A binder for this site on the DUF3299 domain-containing protein faces a mixed chemical problem. Strands and loops present aromatic and aliphatic side chains alongside charged groups and exposed backbone, so covering the greasy surface also means finding partners for polar atoms that lose their water.

The target sequence: MRKILFSLLVICFAQGAFAQKQLVWQLLGMTTYQTDPGDSGELNYSPQFPAVLETQFEGEEVVISGYLIPIDLEAGKYALSKNPFTSCFFCGNAGPETVMELHFSENPGRFATDEYLMIKGTLQLNRNGSGLFFVLRNAEIHG

The starting design, a 77-residue minibinder: QKEFLKKQYVLMKRKEKEMKKKKSVSKFALLMVKDYLRYLEKLLKKYDDDDDDDDDIIYIARPSPAFFQIFKKLIFR

Every structure and binding outcome here is computed, not measured. Each variant is compared with the parent sequence, meaning the best design so far, and its mutations carry forward only if it improves on that parent.

If we introduce aspartate in place of Lys22 and histidine in place of Phe67, we see looser predicted binding. Binder Lys22 forms a salt bridge with target Asp72, while binder Phe67, in helix 4, rests against target Gly95, Pro96 and Val99. The variant has no reliable pose. Charge repulsion and a more polar ring are both plausible causes, but we cannot separate them.

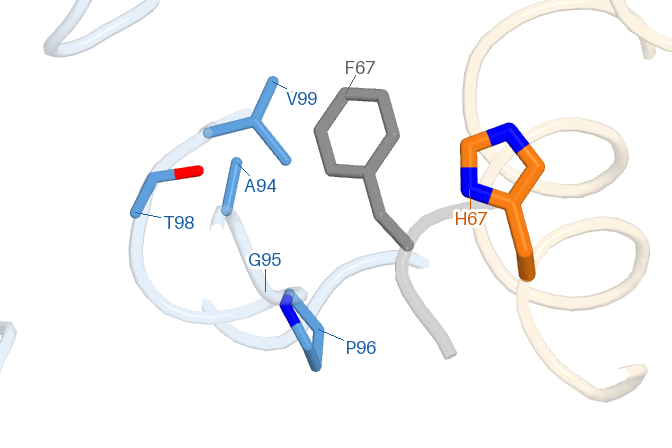
Histidine (orange) in place of Phe67 (gray), overlaid on the parent pose, with target Gly95, Pro96 and Val99 in blue. The close-ups each come from a single predicted structure, whose polar contacts are dashed; the text follows the consensus of the predictions, so the two can differ.

The prediction for isoleucine in place of Phe71 with histidine in place of Arg77 is impaired binding. In the parent sequence, Phe71 touches target Ile71 and Val99, and the terminal Arg77 makes a salt bridge to target Glu101 and a backbone hydrogen bond to target Lys77. Neither replacement can be placed with confidence, and either could be responsible.

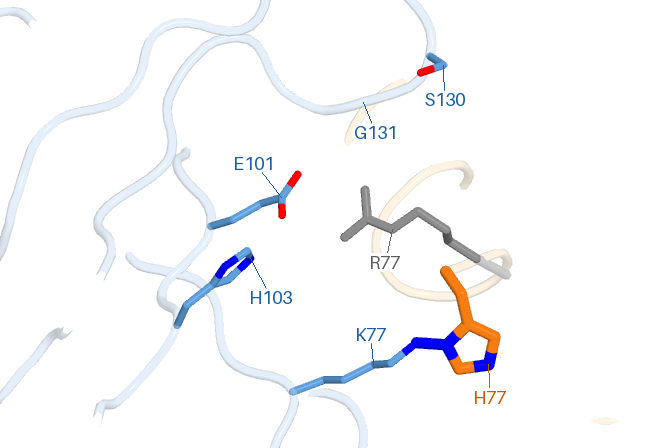
Histidine in place of Arg77, with target Lys77, Glu101 and Ser130.

With threonine in place of Ser26, predicted binding is likely on par with the parent sequence. This binder loop residue hydrogen-bonds to the backbone of target Pro70 and pairs main chain to main chain with target Ile71. Threonine keeps both interactions and also reaches target Leu73. Retaining the hydroxyl presumably preserves the arrangement, but the extra contact brings no clear benefit, so serine stays.

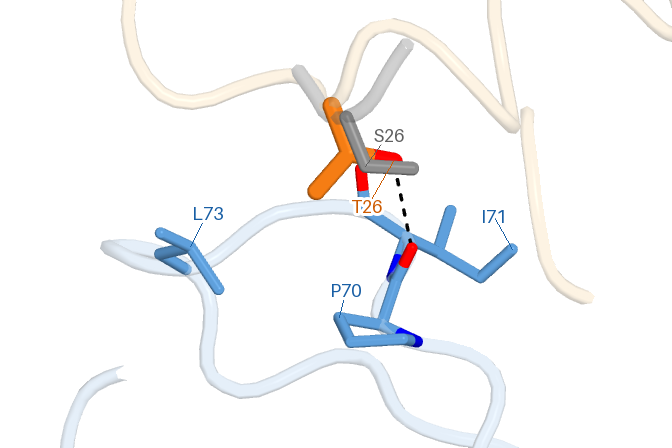
Threonine in place of Ser26, beside target Pro70, Ile71 and Leu73.

In silico, arginine in place of Gln69 should lower affinity for the target. The glutamine, on helix 4, lies against target Tyr45, and with arginine the binder has no dependable placement. A longer, charged side chain may fit poorly beside that ring, although the contacts do not establish why.

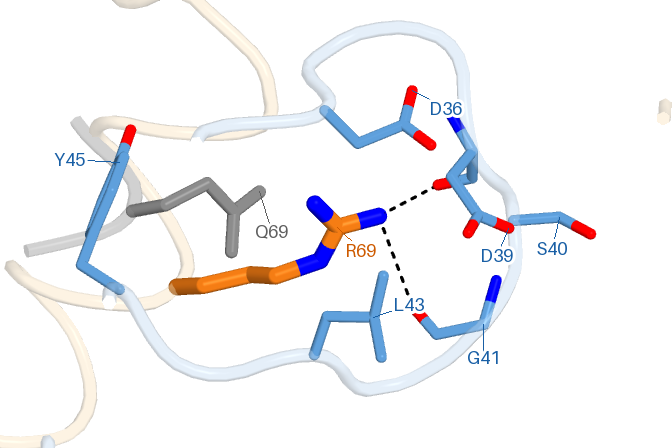
Arginine in place of Gln69, with target Asp39, Leu43 and Tyr45.

Isoleucine in place of Leu74 is probably a neutral change, as modelled. Both isomers reach from helix 4 to target Ile71, Glu101 and Leu132. The backbone hydrogen bond to target Lys77 disappears, while binder Phe28 picks up target Phe89. Similar hydrophobic bulk seems to do a similar job, and the mutation is not kept.

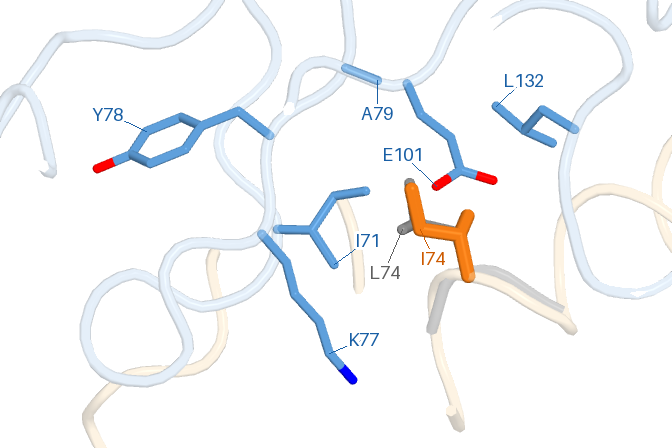
Isoleucine in place of Leu74, among target Ile71, Glu101 and Leu132.

If we put tryptophan in place of Ser26 and histidine in place of Arg62, we can expect looser binding. Binder Ser26 sits close against target Pro70 and Ile71, whereas binder Arg62, also in a loop, only grazes target Phe90 and Gly92. An indole could well crowd the backbone pairing, but with two mutations and no trustworthy pose, that remains a suspicion.

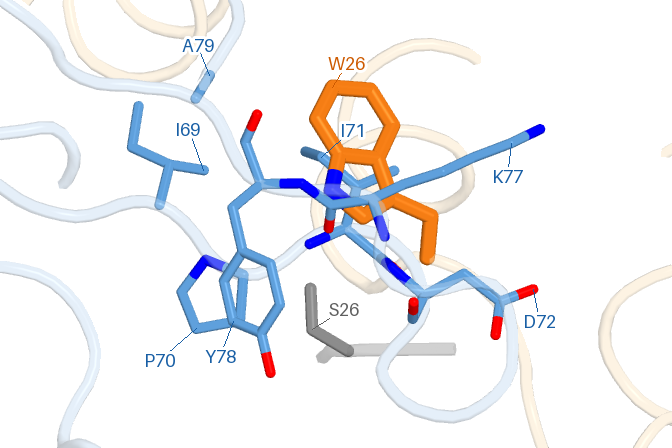
Tryptophan in place of Ser26, overlaid on the parent pose near target Pro70, Ile71 and Asp72.

For proline in place of Arg77, the model returns impaired binding. The arginine engages target Lys77 and Glu101, and the proline variant settles into no convincing complex. Proline restricts the backbone and offers no polar side chain, either of which might sit badly at this charged patch of the target.

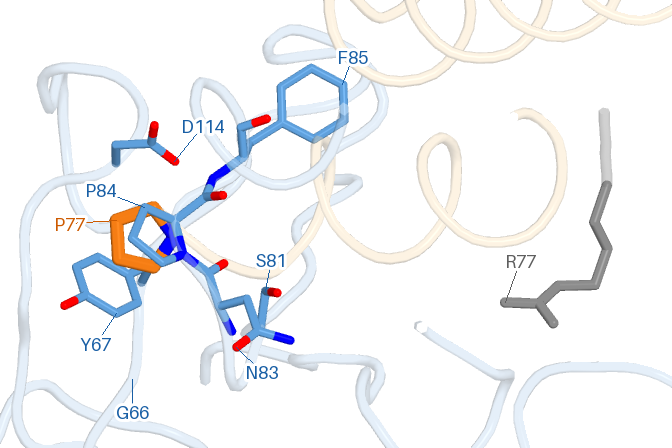
Proline in place of Arg77, overlaid on the parent pose, with target Tyr67, Pro84 and Phe85.

A binder with phenylalanine in place of Leu74 is likely tighter than the parent sequence, according to the prediction. The ring keeps the contacts with target Glu101 and Leu132 and trades target Ile71 for Tyr78, while the backbone bond to target Lys77 survives. Elsewhere, binder Met32 gains target Phe90. Since isoleucine makes no difference here, a larger, flatter side chain probably fills the space better. This variant becomes the parent sequence.

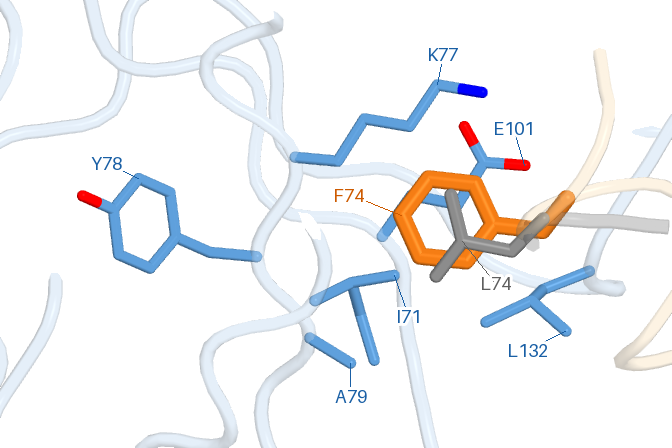
Phenylalanine in place of Leu74, among target Tyr78, Glu101 and Leu132.

By computation, leucine in place of Ile60 with tryptophan in place of Ile75 should lower affinity sharply. Binder Ile60 is a loop residue with no steady target contact. Binder Ile75, on helix 4, leans on target Ile71 and bonds through its backbone to target Lys77. Tryptophan may be too large there, though the pose is uncertain and an effect of the loop mutation cannot be excluded.

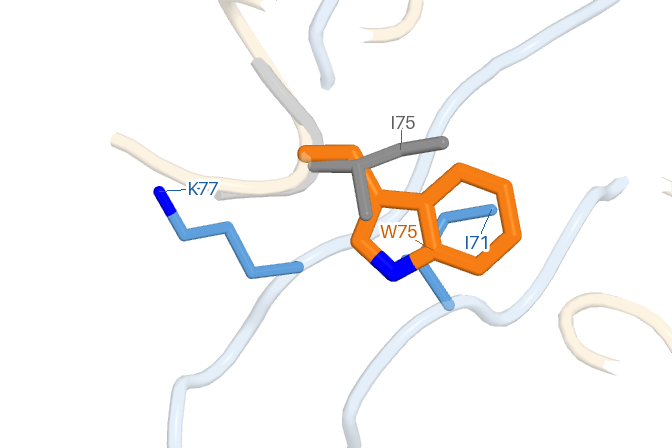
Tryptophan in place of Ile75, with target Ile71 and Lys77.

Glutamine in place of Leu31 with alanine in place of Arg62 probably makes a far worse binder, as modelled. Leu31, on binder helix 2, covers target Phe85, while binder Arg62 just brushes target Gly92. No reliable pose emerges. An amide is plausibly a poor substitute for leucine against an aromatic ring, but both variants that replace Arg62 fare badly, so it may matter more than its contacts suggest.

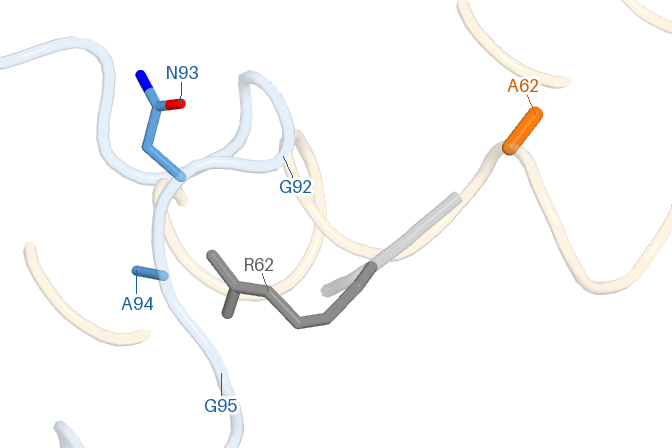
Alanine in place of Arg62, overlaid on the parent pose near target Gly92, Asn93 and Ala94.

If we introduce glutamate in place of Phe28 and glutamine in place of Arg77, we see tighter predicted binding. On helix 2, Glu28 gives up target Ile69 but still lies against target Phe85 and Thr113, now hydrogen-bonding to the threonine. Binder Gln77 exchanges the salt bridge to target Glu101 for a hydrogen bond, keeps a bond to the backbone of target Ser130 and loses the one to target Lys77. Both positions apparently accommodate polar partners, though neither mutation can take sole credit. Both join Phe74 in the parent sequence.

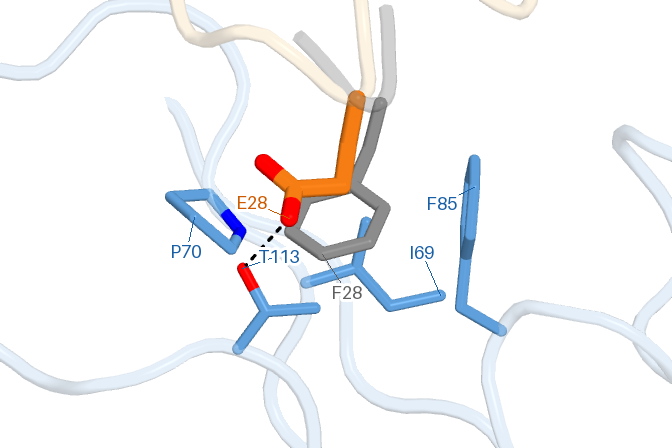
Glutamate in place of Phe28, with target Ile69, Phe85 and Thr113.

The prediction for leucine in place of Phe67 is impaired binding. In the current parent, this ring contacts target Phe89, Phe90 and Gly92. Leucine instead meets target Tyr33, Tyr45 and Pro96, and nearby binder Gln69 loses its hold on target Leu43. The new contacts apparently fail to make up for phenylalanine's fit against the aromatic pair.

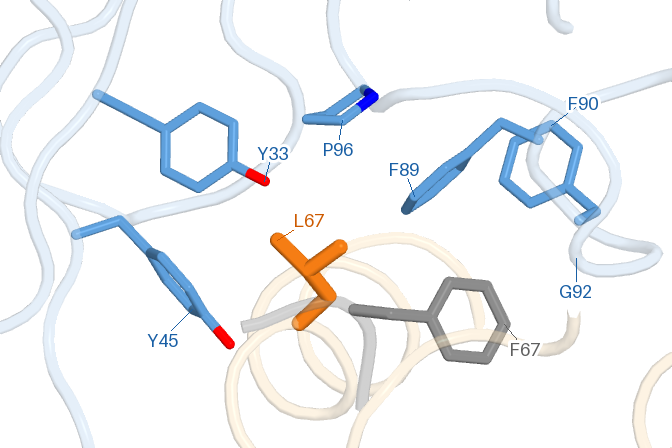
Leucine in place of Phe67, with target Tyr33, Tyr45, Phe89 and Phe90.

With glutamine in place of Phe4 and phenylalanine in place of Ser26, modelled binding is likely far looser than the parent's. Phe4, on binder helix 1, touches target Gly41, and binder Ser26 bonds to the backbone of target Pro70 and Ile71. The variant cannot be positioned reliably. As with tryptophan, a bulky ring without the hydroxyl may disrupt that pairing, though again a second mutation clouds the reading.

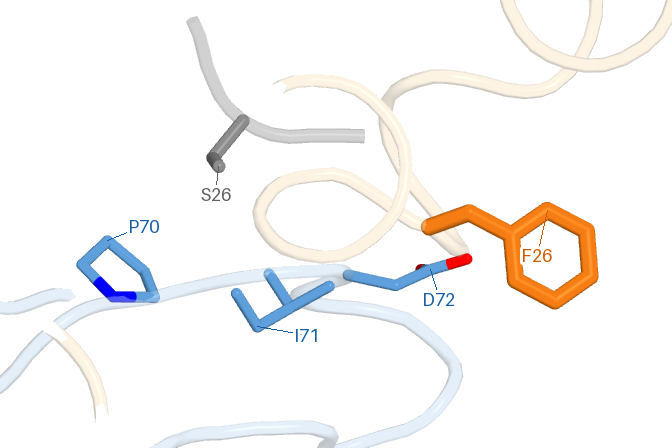
Phenylalanine in place of Ser26, overlaid on the parent pose beside target Pro70, Ile71 and Asp72.

In silico, threonine in place of Ser26 with arginine in place of Pro63 should raise affinity substantially. Threonine preserves serine's hydrogen bonds and again adds target Leu73. The loop residue Arg63 keeps proline's contact with target Gly92 and adds a hydrogen bond to the backbone of target Cys91. Binder Phe74 also gains target Ala79, and binder Ile75 gains target Ile71 and Phe90, although binder Gln77 lets go of target Glu101. Threonine alone is neutral in the starting design, which points toward Arg63 or the combination, but the background has changed and arginine is not tested alone. Both mutations carry forward.

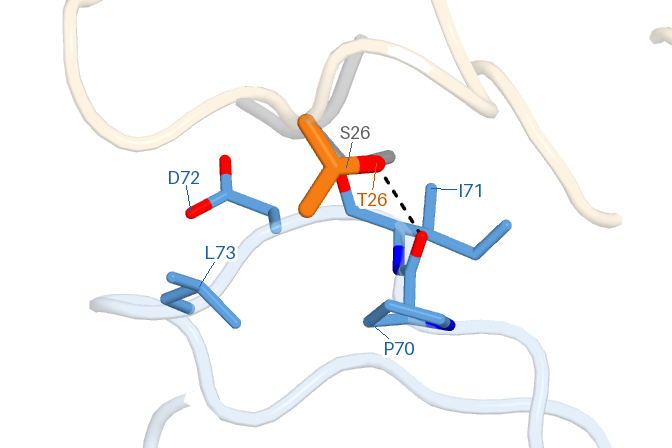
Threonine in place of Ser26, with target Pro70, Ile71, Asp72 and Leu73.

Asparagine in place of Ser64 probably gives a worse binder, by this calculation. The loop serine lightly touches target Tyr33, Phe89 and Pro96, whereas asparagine holds no steady contact. Binder Gln77 regains its bond to target Glu101, but binder Glu28 loses target Pro70 and binder Ile75 loses target Phe90. These distant changes suggest a shift in how the binder is seated.

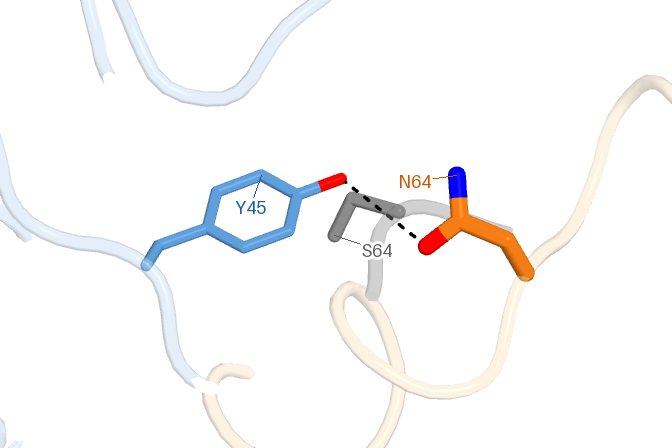
Asparagine in place of Ser64 near target Tyr45, with the parent binder overlaid on the variant's pose.

If we combine glutamate in place of Asp35 with asparagine in place of Ser64, we can expect looser binding. Either acid, on helix 2, only skims target Cys91, and Asn64 scarcely reaches target Tyr33. Despite some gains elsewhere, binder Glu28 and Ile75 lose the same contacts as with asparagine alone. The longer acid does not appear to offset that mutation's cost.

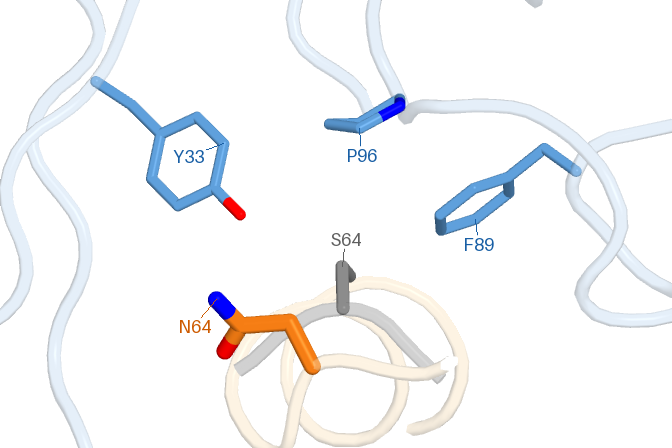
Asparagine in place of Ser64, with target Tyr33, Phe89 and Pro96.

The best design overall differs from the start by Thr26, Glu28, Arg63, Phe74 and Gln77. It is predicted to bind far better than the starting design, and its interface is modelled with confidence.

Its sequence: QKEFLKKQYVLMKRKEKEMKKKKSVTKEALLMVKDYLRYLEKLLKKYDDDDDDDDDIIYIARRSPAFFQIFKKFIFQ

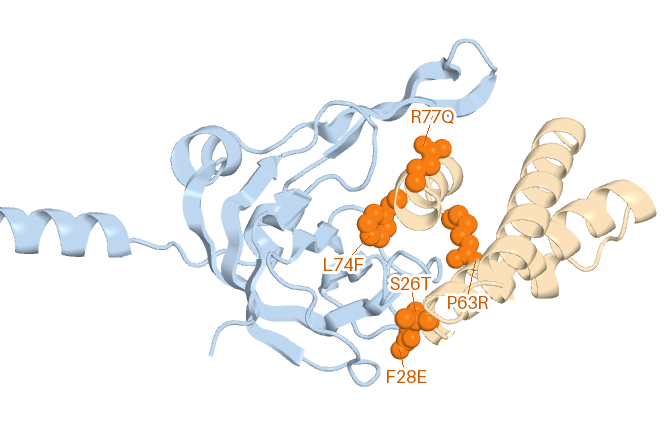
The whole final complex, with the target pale blue, the binder pale orange and the side chains that differ from the start as orange spheres.

The predictions favor a hydrophobic face on binder helix 4, where Phe67, Ile70, Phe71, Phe74 and Ile75 gather around target Phe89 and Phe90. Single mutations support phenylalanine over leucine at both 67 and 74. On helix 2, binder Leu31 and Met32 extend that face over target Phe85.

Around it, the favored design uses polar groups. A small hydroxyl-bearing residue at binder position 26 pairs with the backbone of target Pro70 and Ile71. Binder Glu28 bonds to target Thr113, binder Arg63 to the backbone of target Cys91, and binder Lys22 and Lys72 form salt bridges with target Asp72 and Glu42, respectively. Position 77 need not be charged.

The clearest things to avoid in the binder, each predicted to weaken binding on its own, are asparagine at 64, leucine at 67, arginine at 69 and proline at 77. Large aromatics at 26 or 75, an acid at 22, glutamine at 31 and replacement of Arg62 also look unfavorable, although that evidence comes only from paired mutations.